Student: What surface of the target does this nanobody cover?

Tutor: A patch where a strand and its adjoining glycine-rich loop lie near a helix and the C-terminal tail. The target is a SnoaL-like domain-containing protein from Pseudonocardia.

Student: Here is the target sequence: MFEALAGALAAREWDTAAELYAEDVQVTNRFDPDGPVTKTGRAAVRDFFVGLGSKLDSLTIERPTLYPGSDPEYLTAEFDFAAIAGGGAAKFTLPAVFILRVRDGLIIESRDYIGPRQS

And the starting nanobody: QVQLQESGGGLVQAGGSLRLSCAASGYPFSRLDMGWYRQAPGKEREFVAAISPGGSTDYADSVKGRFTISRDNAKNTVYLQMNSLKPEDTAVYYCAAVKIYPDLDTYWGQGTQVTVSS

Computed backbone of the complex, before any changes:
């Protein structure tokens, strides 16, 4: 499931990426500059991915490590986002941790910790 | 709003040199990734060079060894030193700035013409 998300983002298939999320998903960006922000619903997740794609030349997930929880619904992913923006003018890496809750093959909750630029 | 103003373009003989400048305002310059692009008539805009806030640089293969990008944070200015110029370098050169935080945005200058005569 996380590999499918990584593949969809790298392929810029935003609808495919959004379909990995449940219709009523809760996604929280814990480090949003205006404080934690929660998106509710698959449509909001799709709109976010489309908006992000309009500003990035590429977005890939690098070096993912997956940590299954003792509760089988939980999965933690630690990885780097590698991004290119501005037609190639900016290449940067953001460390990230997603705490995912998965049910019936869909993400029903995601807490996203996206850190500051590492260079 | 990031505002960018290029300068330093002009007419130069093949084999000559030219230095472009781009002054930035409206955002802390030390946090911007800066780049140079060019567009020749009838061609798509192409990447030339980039410099990160930390000073890391990247170049298109066609300009490596001839062009040098640099930045002066005290003057809020990025430079493109262009040496060993060829007629193929003739284009409008655009400065770009990428703001990553708080929102990802890219800003473009109006461009400056560089013409290399044979």
């Amino acid at each position: 499931m996380f590999e499918a998300l990584a593949g969809a983002l790298a392929a810029r298939e935003w609808d495919t990426a959004a379909e990995l999320y449940a219709e009523d998903v809760q996604v929280t960006n814990r480090f949003d500059p205006d404080g934690p922000v929660t998106k509710t619903g698959r449509a909001a997740v799709r709109d976010f991915f489309v908006g992000l794609g309009s500003k990035l030349d590429s977005l890939t997930i690098e070096r993912p490590t997956l940590y299954p929880g003792s509760d089988p619904e939980y999965l933690t992913a630690e990885f780097d986002f590698a991004a290119i923006a501005g037609g190639g003018a900016a290449k940067f890496t953001l460390p990230a941790v997603f705490i995912l809750r998965v049910r019936d093959g869909l993400i029903i909750e995601s807490r996203d910790y996206i850190g500051p630029r590492q260079s | 709003q990031v505002q960018l103003q290029e300068s330093g373009g002009g007419l130069v003989q093949a084999g000559g040199s030219l230095r472009l400048s781009c002054a930035a305002s409206g955002y802390p310059f030390s946090r911007l990734d800066m780049g140079w692009y060019r567009q020749a008539p009838g061609k798509e805009r192409e990447f030339v060079a980039a410099i990160s806030p930390g000073g890391s640089t990247d170049y298109a293969d066609s300009v490596k060894g001839r062009f040098t990008i640099s930045r002066d944070n005290a003057k809020n200015t990025v430079y493109l030193q262009m040496n060993s110029l060829k007629p193929e370098d003739t284009a409008v050169y655009y400065c770009a700035a990428v703001k990553i935080y708080p929102d990802l945005d890219t800003y473009w200058g109006q461009g400056t013409q560089v013409t290399v005569s044979s």

Tutor: Numbering runs sequentially along each chain, not by an antibody scheme, and all mutations are in the binder. Every structure and every verdict on binding here is computed, not measured.

Student: The first trial pairs D58G with Y101I. What do the original residues do?

Tutor: D58, in CDR2, forms a salt bridge with target K91, while Y101, in CDR3, grazes target P33. The pair is expected to hurt badly, and the variant has no reliable placement. Glycine cannot make that bridge, which may contribute.

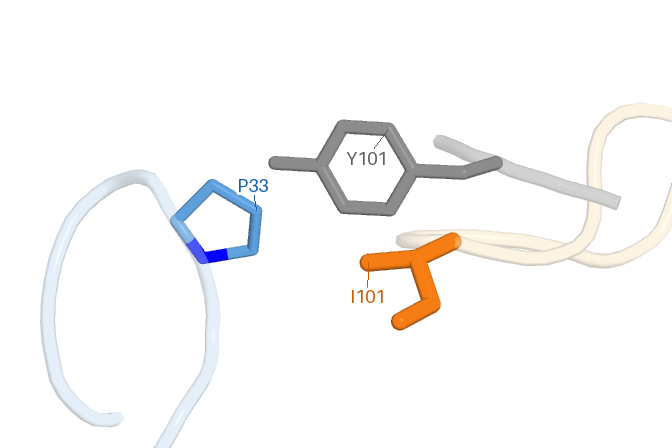
Y101I beside target P33, with the old side chain gray, the new one orange and target residues blue. Here and below, any dashes link polar atoms that lie close in one sampled model; the text goes by what most predictions agree on, which may be fewer bonds.

Student: What about Y101K with P102M?

Tutor: Both CDR3 residues meet target P33, Y101 lightly and P102 more closely. This is a far poorer predicted binder. Its position is uncertain, but trading two rings for flexible chains could loosen the loop.

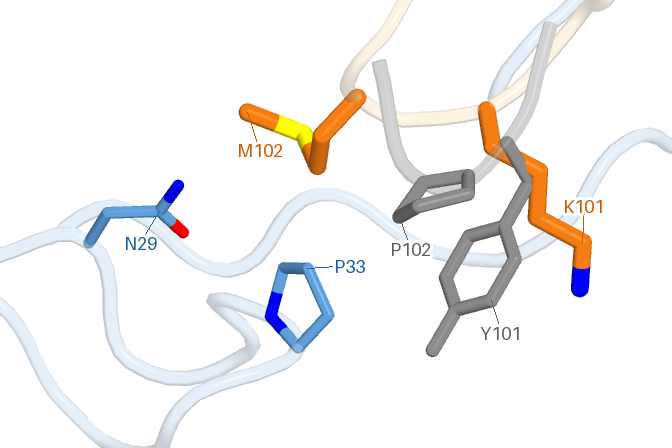
P102M and Y101K overlaid near target N29 and P33.

Student: And two serines in CDR2, P53S and D58S?

Tutor: P53 rests against target R117, and D58 pairs with target K91. The variant is predicted to bind worse. It docks differently, and neither serine keeps a stable contact, suggesting that one or both original residues help position the nanobody.

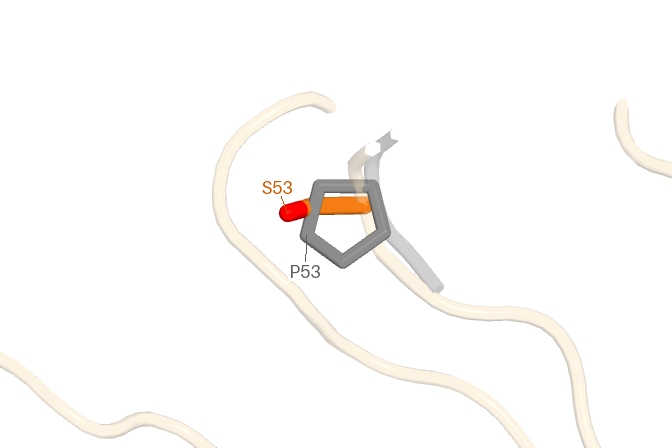
P53S in an overlay, with no target residue close enough to draw.

Student: How does G54D with P102Q fare?

Tutor: G54, in CDR2, has no lasting contact, and P102 lies against target P33. The mutations are expected to hurt. Yet Q102 retains that contact, D54 brushes target S119, and binder Y101 and D103 gain interactions. The contacts don't explain the loss.

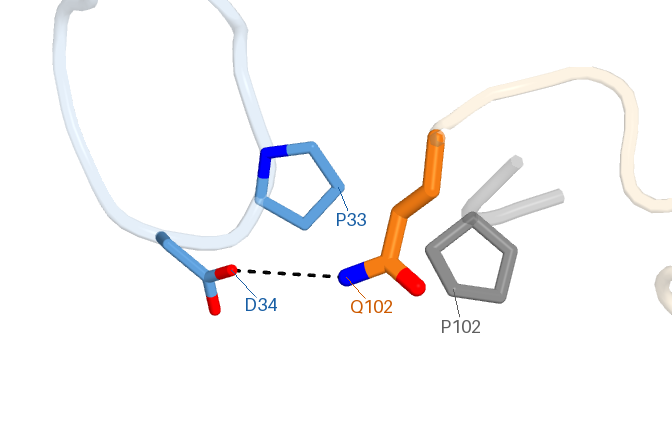
P102Q near target P33 and D34.

Student: Next is D33R with T106S.

Tutor: D33, in CDR1, touches target A90 and forms a salt bridge with R117; T106, in CDR3, meets target G86. Predicted binding is much worse, with no dependable arrangement. Arginine would put a positive charge near target R117, plausibly turning attraction into repulsion.

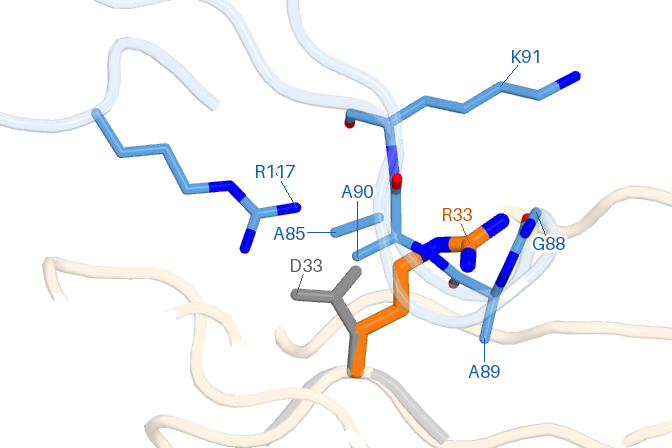
D33R overlaid near target A90, K91 and R117.

Student: Suppose G35L accompanies Y101I.

Tutor: G35, in CDR1, only skims target A89, as Y101 does target P33. These mutations are expected to hurt greatly, and the docking is unresolved. Leucine may crowd the target strand, though Y101I also appears in the first trial and could be responsible.

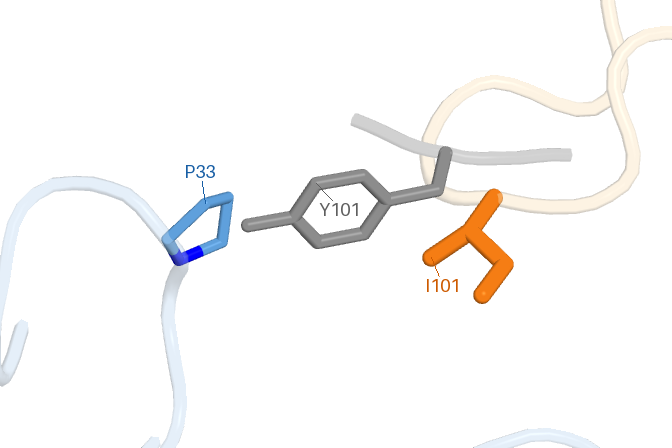
Y101I overlaid beside target P33.

Student: What happens with D33T and G35F?

Tutor: D33 contacts target A90 and R117, and G35 sits just within reach of target A89. The result is a much poorer predicted binder with no trustworthy fit. Threonine lacks the charge for the salt bridge, and phenylalanine may need more room than exists.

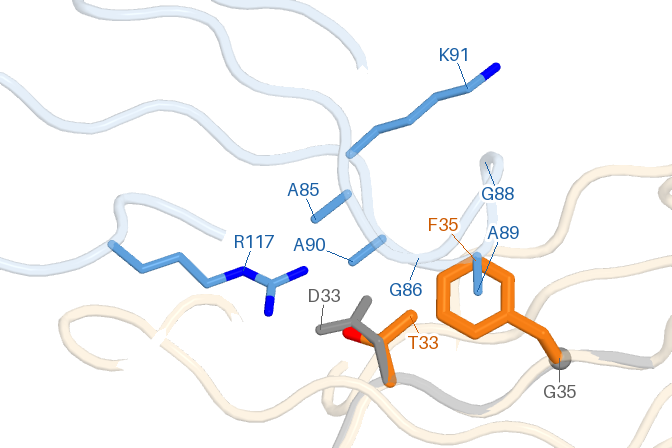
D33T and G35F overlaid near target A89, A90 and R117.

Student: Then Y101F and D105Y, both in CDR3?

Tutor: Y101 grazes target P33, and D105 has no consistent partner. This design is predicted to bind worse. F101 still grazes that proline and Y105 finds nothing, while binder framework residue F47 loses target G88. The added ring seems to buy nothing, but the cause of the decline is unclear.

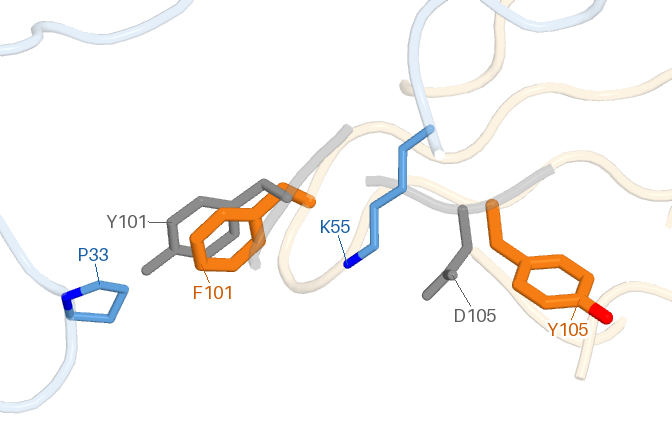
Y101F and D105Y with target P33 and K55.

Student: How about S52V with P102K?

Tutor: S52, in CDR2, lightly touches target R117, and P102 sits against target P33. The pair is expected to hurt. V52 does lean on target R117, and K102 forms salt bridges with target D32 and D34. But the nanobody shifts, and its framework Y37 loses hydrogen bonds to the backbone of target G86 and G87. The new charge pairs may not repay that loss.

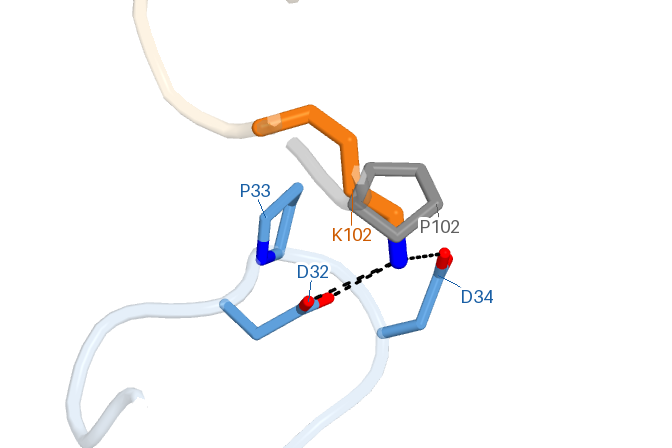
P102K overlaid near target D32, P33 and D34.

Student: What do D33Y and L104W replace?

Tutor: D33 bridges to target R117. L104, in CDR3, nestles against target K55, L56 and A85, and makes a backbone hydrogen bond to K55. The variant is predicted to bind far worse, and its placement is doubtful. Losing the acid or overfilling the leucine's space could each account for that.

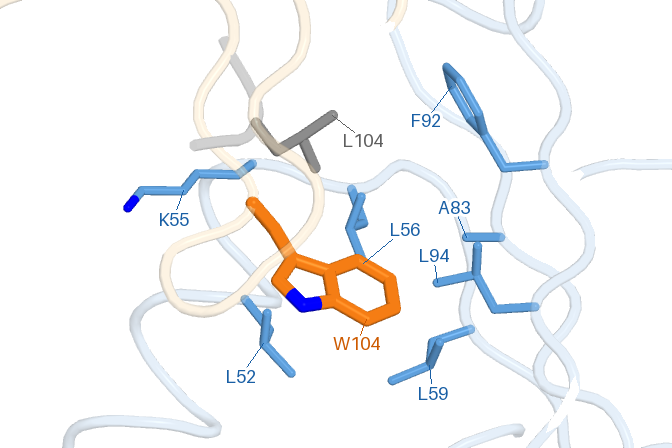
L104W among target L52, K55, L56 and F92.

Student: And P53Y together with I100G?

Tutor: P53 touches target R117, while I100, in CDR3, lies against target F92 and R117. It is a poorer predicted binder. The nanobody adopts another orientation, with Y53 on target P116 and G100 making no lasting contact. Glycine might leave CDR3 too mobile, or tyrosine might displace CDR2.

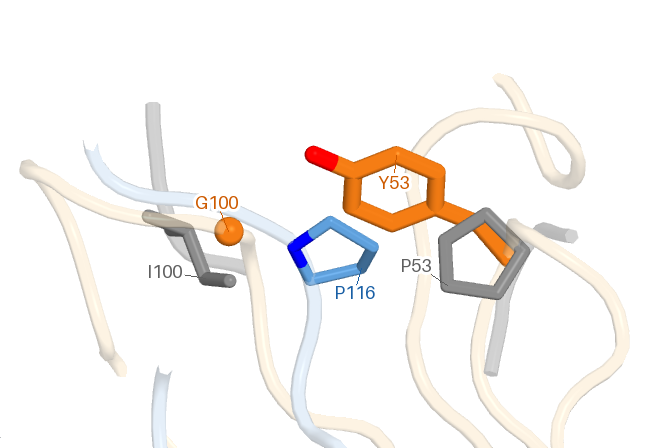
I100G and P53Y overlaid near target P116.

Student: What of G35S and I100Y?

Tutor: G35 skims target A89, and I100 contacts target F92 and R117. A large drop in binding is predicted, with no convincing docked structure. Serine's hydroxyl may be ill suited to a nonpolar neighbor, or tyrosine may be too bulky.

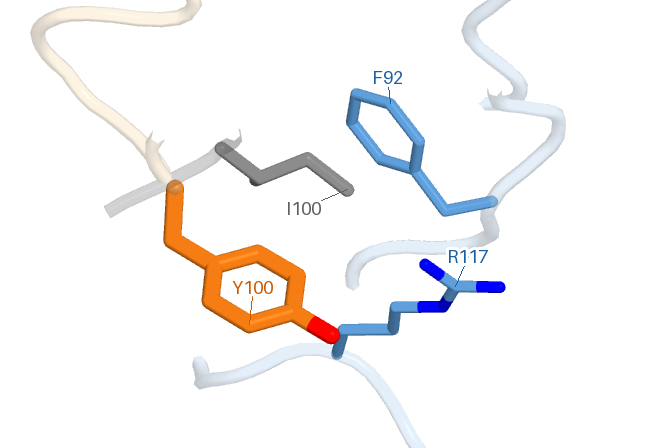
I100Y near target F92 and R117.

Student: At the same positions, what about G35A and I100P?

Tutor: Again the mutations replace a faint contact with target A89 and firmer ones with F92 and R117. This is a better predicted binder, and it becomes the working design. A35 settles against target A89. P100 has no stable contact, but binder Y101 now lies against target F92, L94 and I114, and binder D103 gains a backbone hydrogen bond to target K55. Binder Y37 and V98 give up some packing. Perhaps alanine fills a small gap while proline shapes CDR3 so that its aromatic neighbor reaches hydrophobic surface. Neither mutation is tested alone.

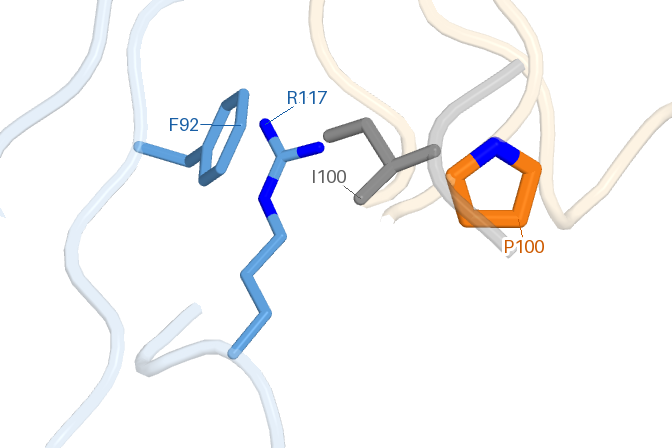
I100P near target F92 and R117.

Student: With those carried forward, what do S52K and D105L do?

Tutor: S52 brushes target R117, and in the working design D105 forms a salt bridge with target K55. The mutations are expected to hurt. K52 gains a hydrogen bond to the backbone of target K91 but brings its positive charge close to R117. L105 touches target K55 without the bridge. Both changes look electrostatically unfavorable.

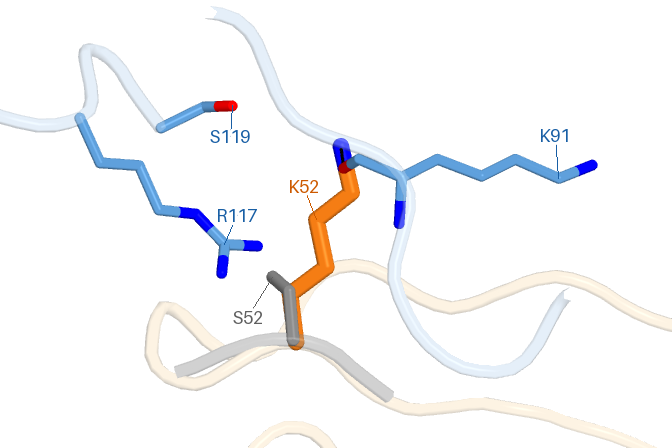
S52K near target K91, R117 and S119.

Student: How do P53A and V98I compare with the working design?

Tutor: P53 rests on target R117, and V98, in CDR3, on target A90. The variant is predicted to bind worse. It sits differently, with I98 on target F92 and A53 lacking a steady partner. Every replacement of P53 comes with altered docking, so its rigid ring may help set the orientation.

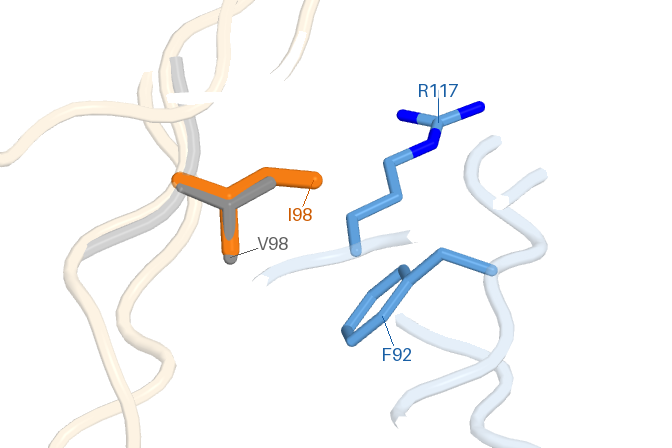
V98I overlaid near target F92 and R117.

Student: Take two leucines, S52L and Y101L.

Tutor: S52 just reaches target R117, while Y101 covers target F92, L94 and I114. They are expected to hurt severely, and no reliable complex emerges. Leucine is hydrophobic but may lack the breadth to span that patch; L52 on the binder could also interfere.

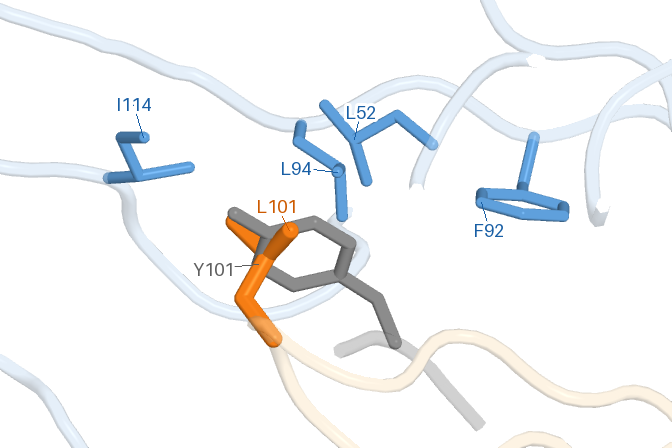
Y101L near target L52, F92, L94 and I114.

Student: And S56Q with Y101W?

Tutor: S56, in CDR2, grazes target S119, and Y101 has those same hydrophobic partners. The pair is expected to help, and both enter the working design. W101 keeps target F92, L94 and I114 and adds L52 and L59, while binder L104 gains contact with target A85. Q56 still only grazes target S119. The larger ring plausibly buries more nonpolar surface, though its effect is not isolated.

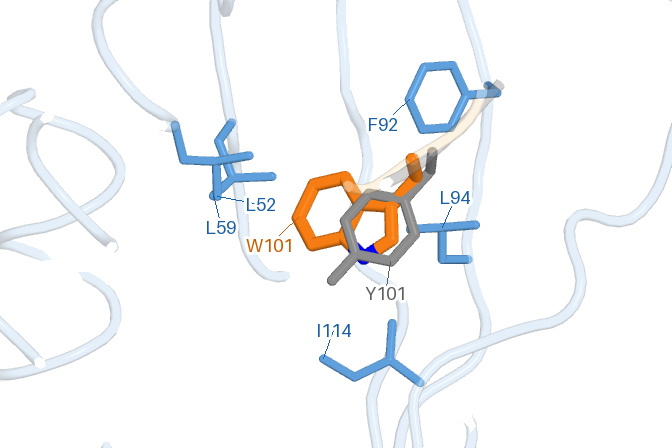
Y101W among target L52, L59, F92, L94 and I114.

Student: What follows from P102L and L104Y?

Tutor: P102 now touches target P33 and F48, and L104 fits against target K55, L56, A85 and F92. This is a far poorer predicted binder than the working design, with no secure placement. Removing proline may relax the loop, and tyrosine may be too large for the leucine's site.

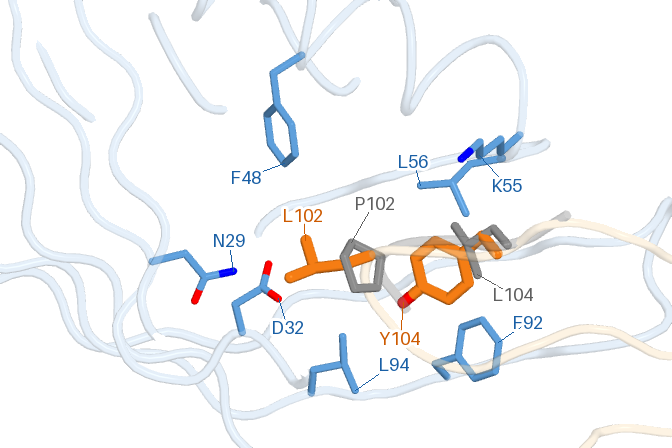
L104Y and P102L near target F48, K55, L56 and F92.

Student: Which design is best overall?

Tutor: The one carrying G35A, S56Q, I100P and Y101W. It is predicted to bind far better than the start, and its modelled interface is confident.

Its sequence is: QVQLQESGGGLVQAGGSLRLSCAASGYPFSRLDMAWYRQAPGKEREFVAAISPGGQTDYADSVKGRFTISRDNAKNTVYLQMNSLKPEDTAVYYCAAVKPWPDLDTYWGQGTQVTVSS

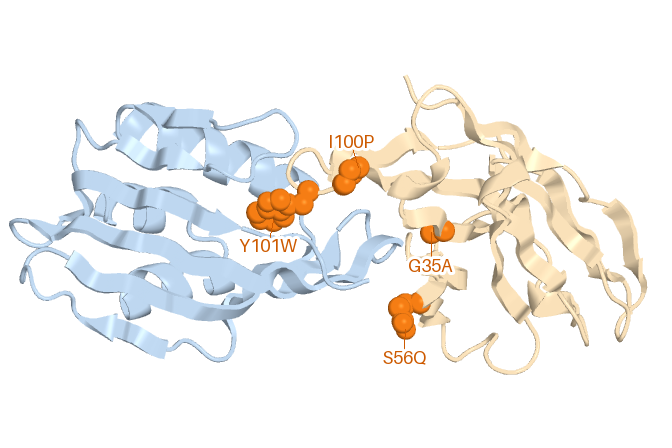
The final complex, with the target pale blue, the binder pale orange and side chains that differ from the start as orange spheres.

Student: So what does this target want from a binder?

Tutor: The predictions favor a broad aromatic side chain at binder position 101, reaching target L52, L59, F92, L94 and I114. Around it they favor prolines at 100 and 102, and leucine at 104 against target K55 and L56.

Along the target's loop and strand, they favor a close fit: alanine at binder position 35, valine at 98, and framework Y37 hydrogen bonding to the backbone of target G86, G87 and A89. Binder acids meet the target's positive charges, D33 with R117, D58 with K91 and D105 with K55, while binder P53 rests against target R117.

They disfavor removing those acids, placing positive charge near target R117, putting bulk at binder position 35 or 104, and replacing P53 or P102. Since every trial changes two residues, each preference for a single position remains an inference.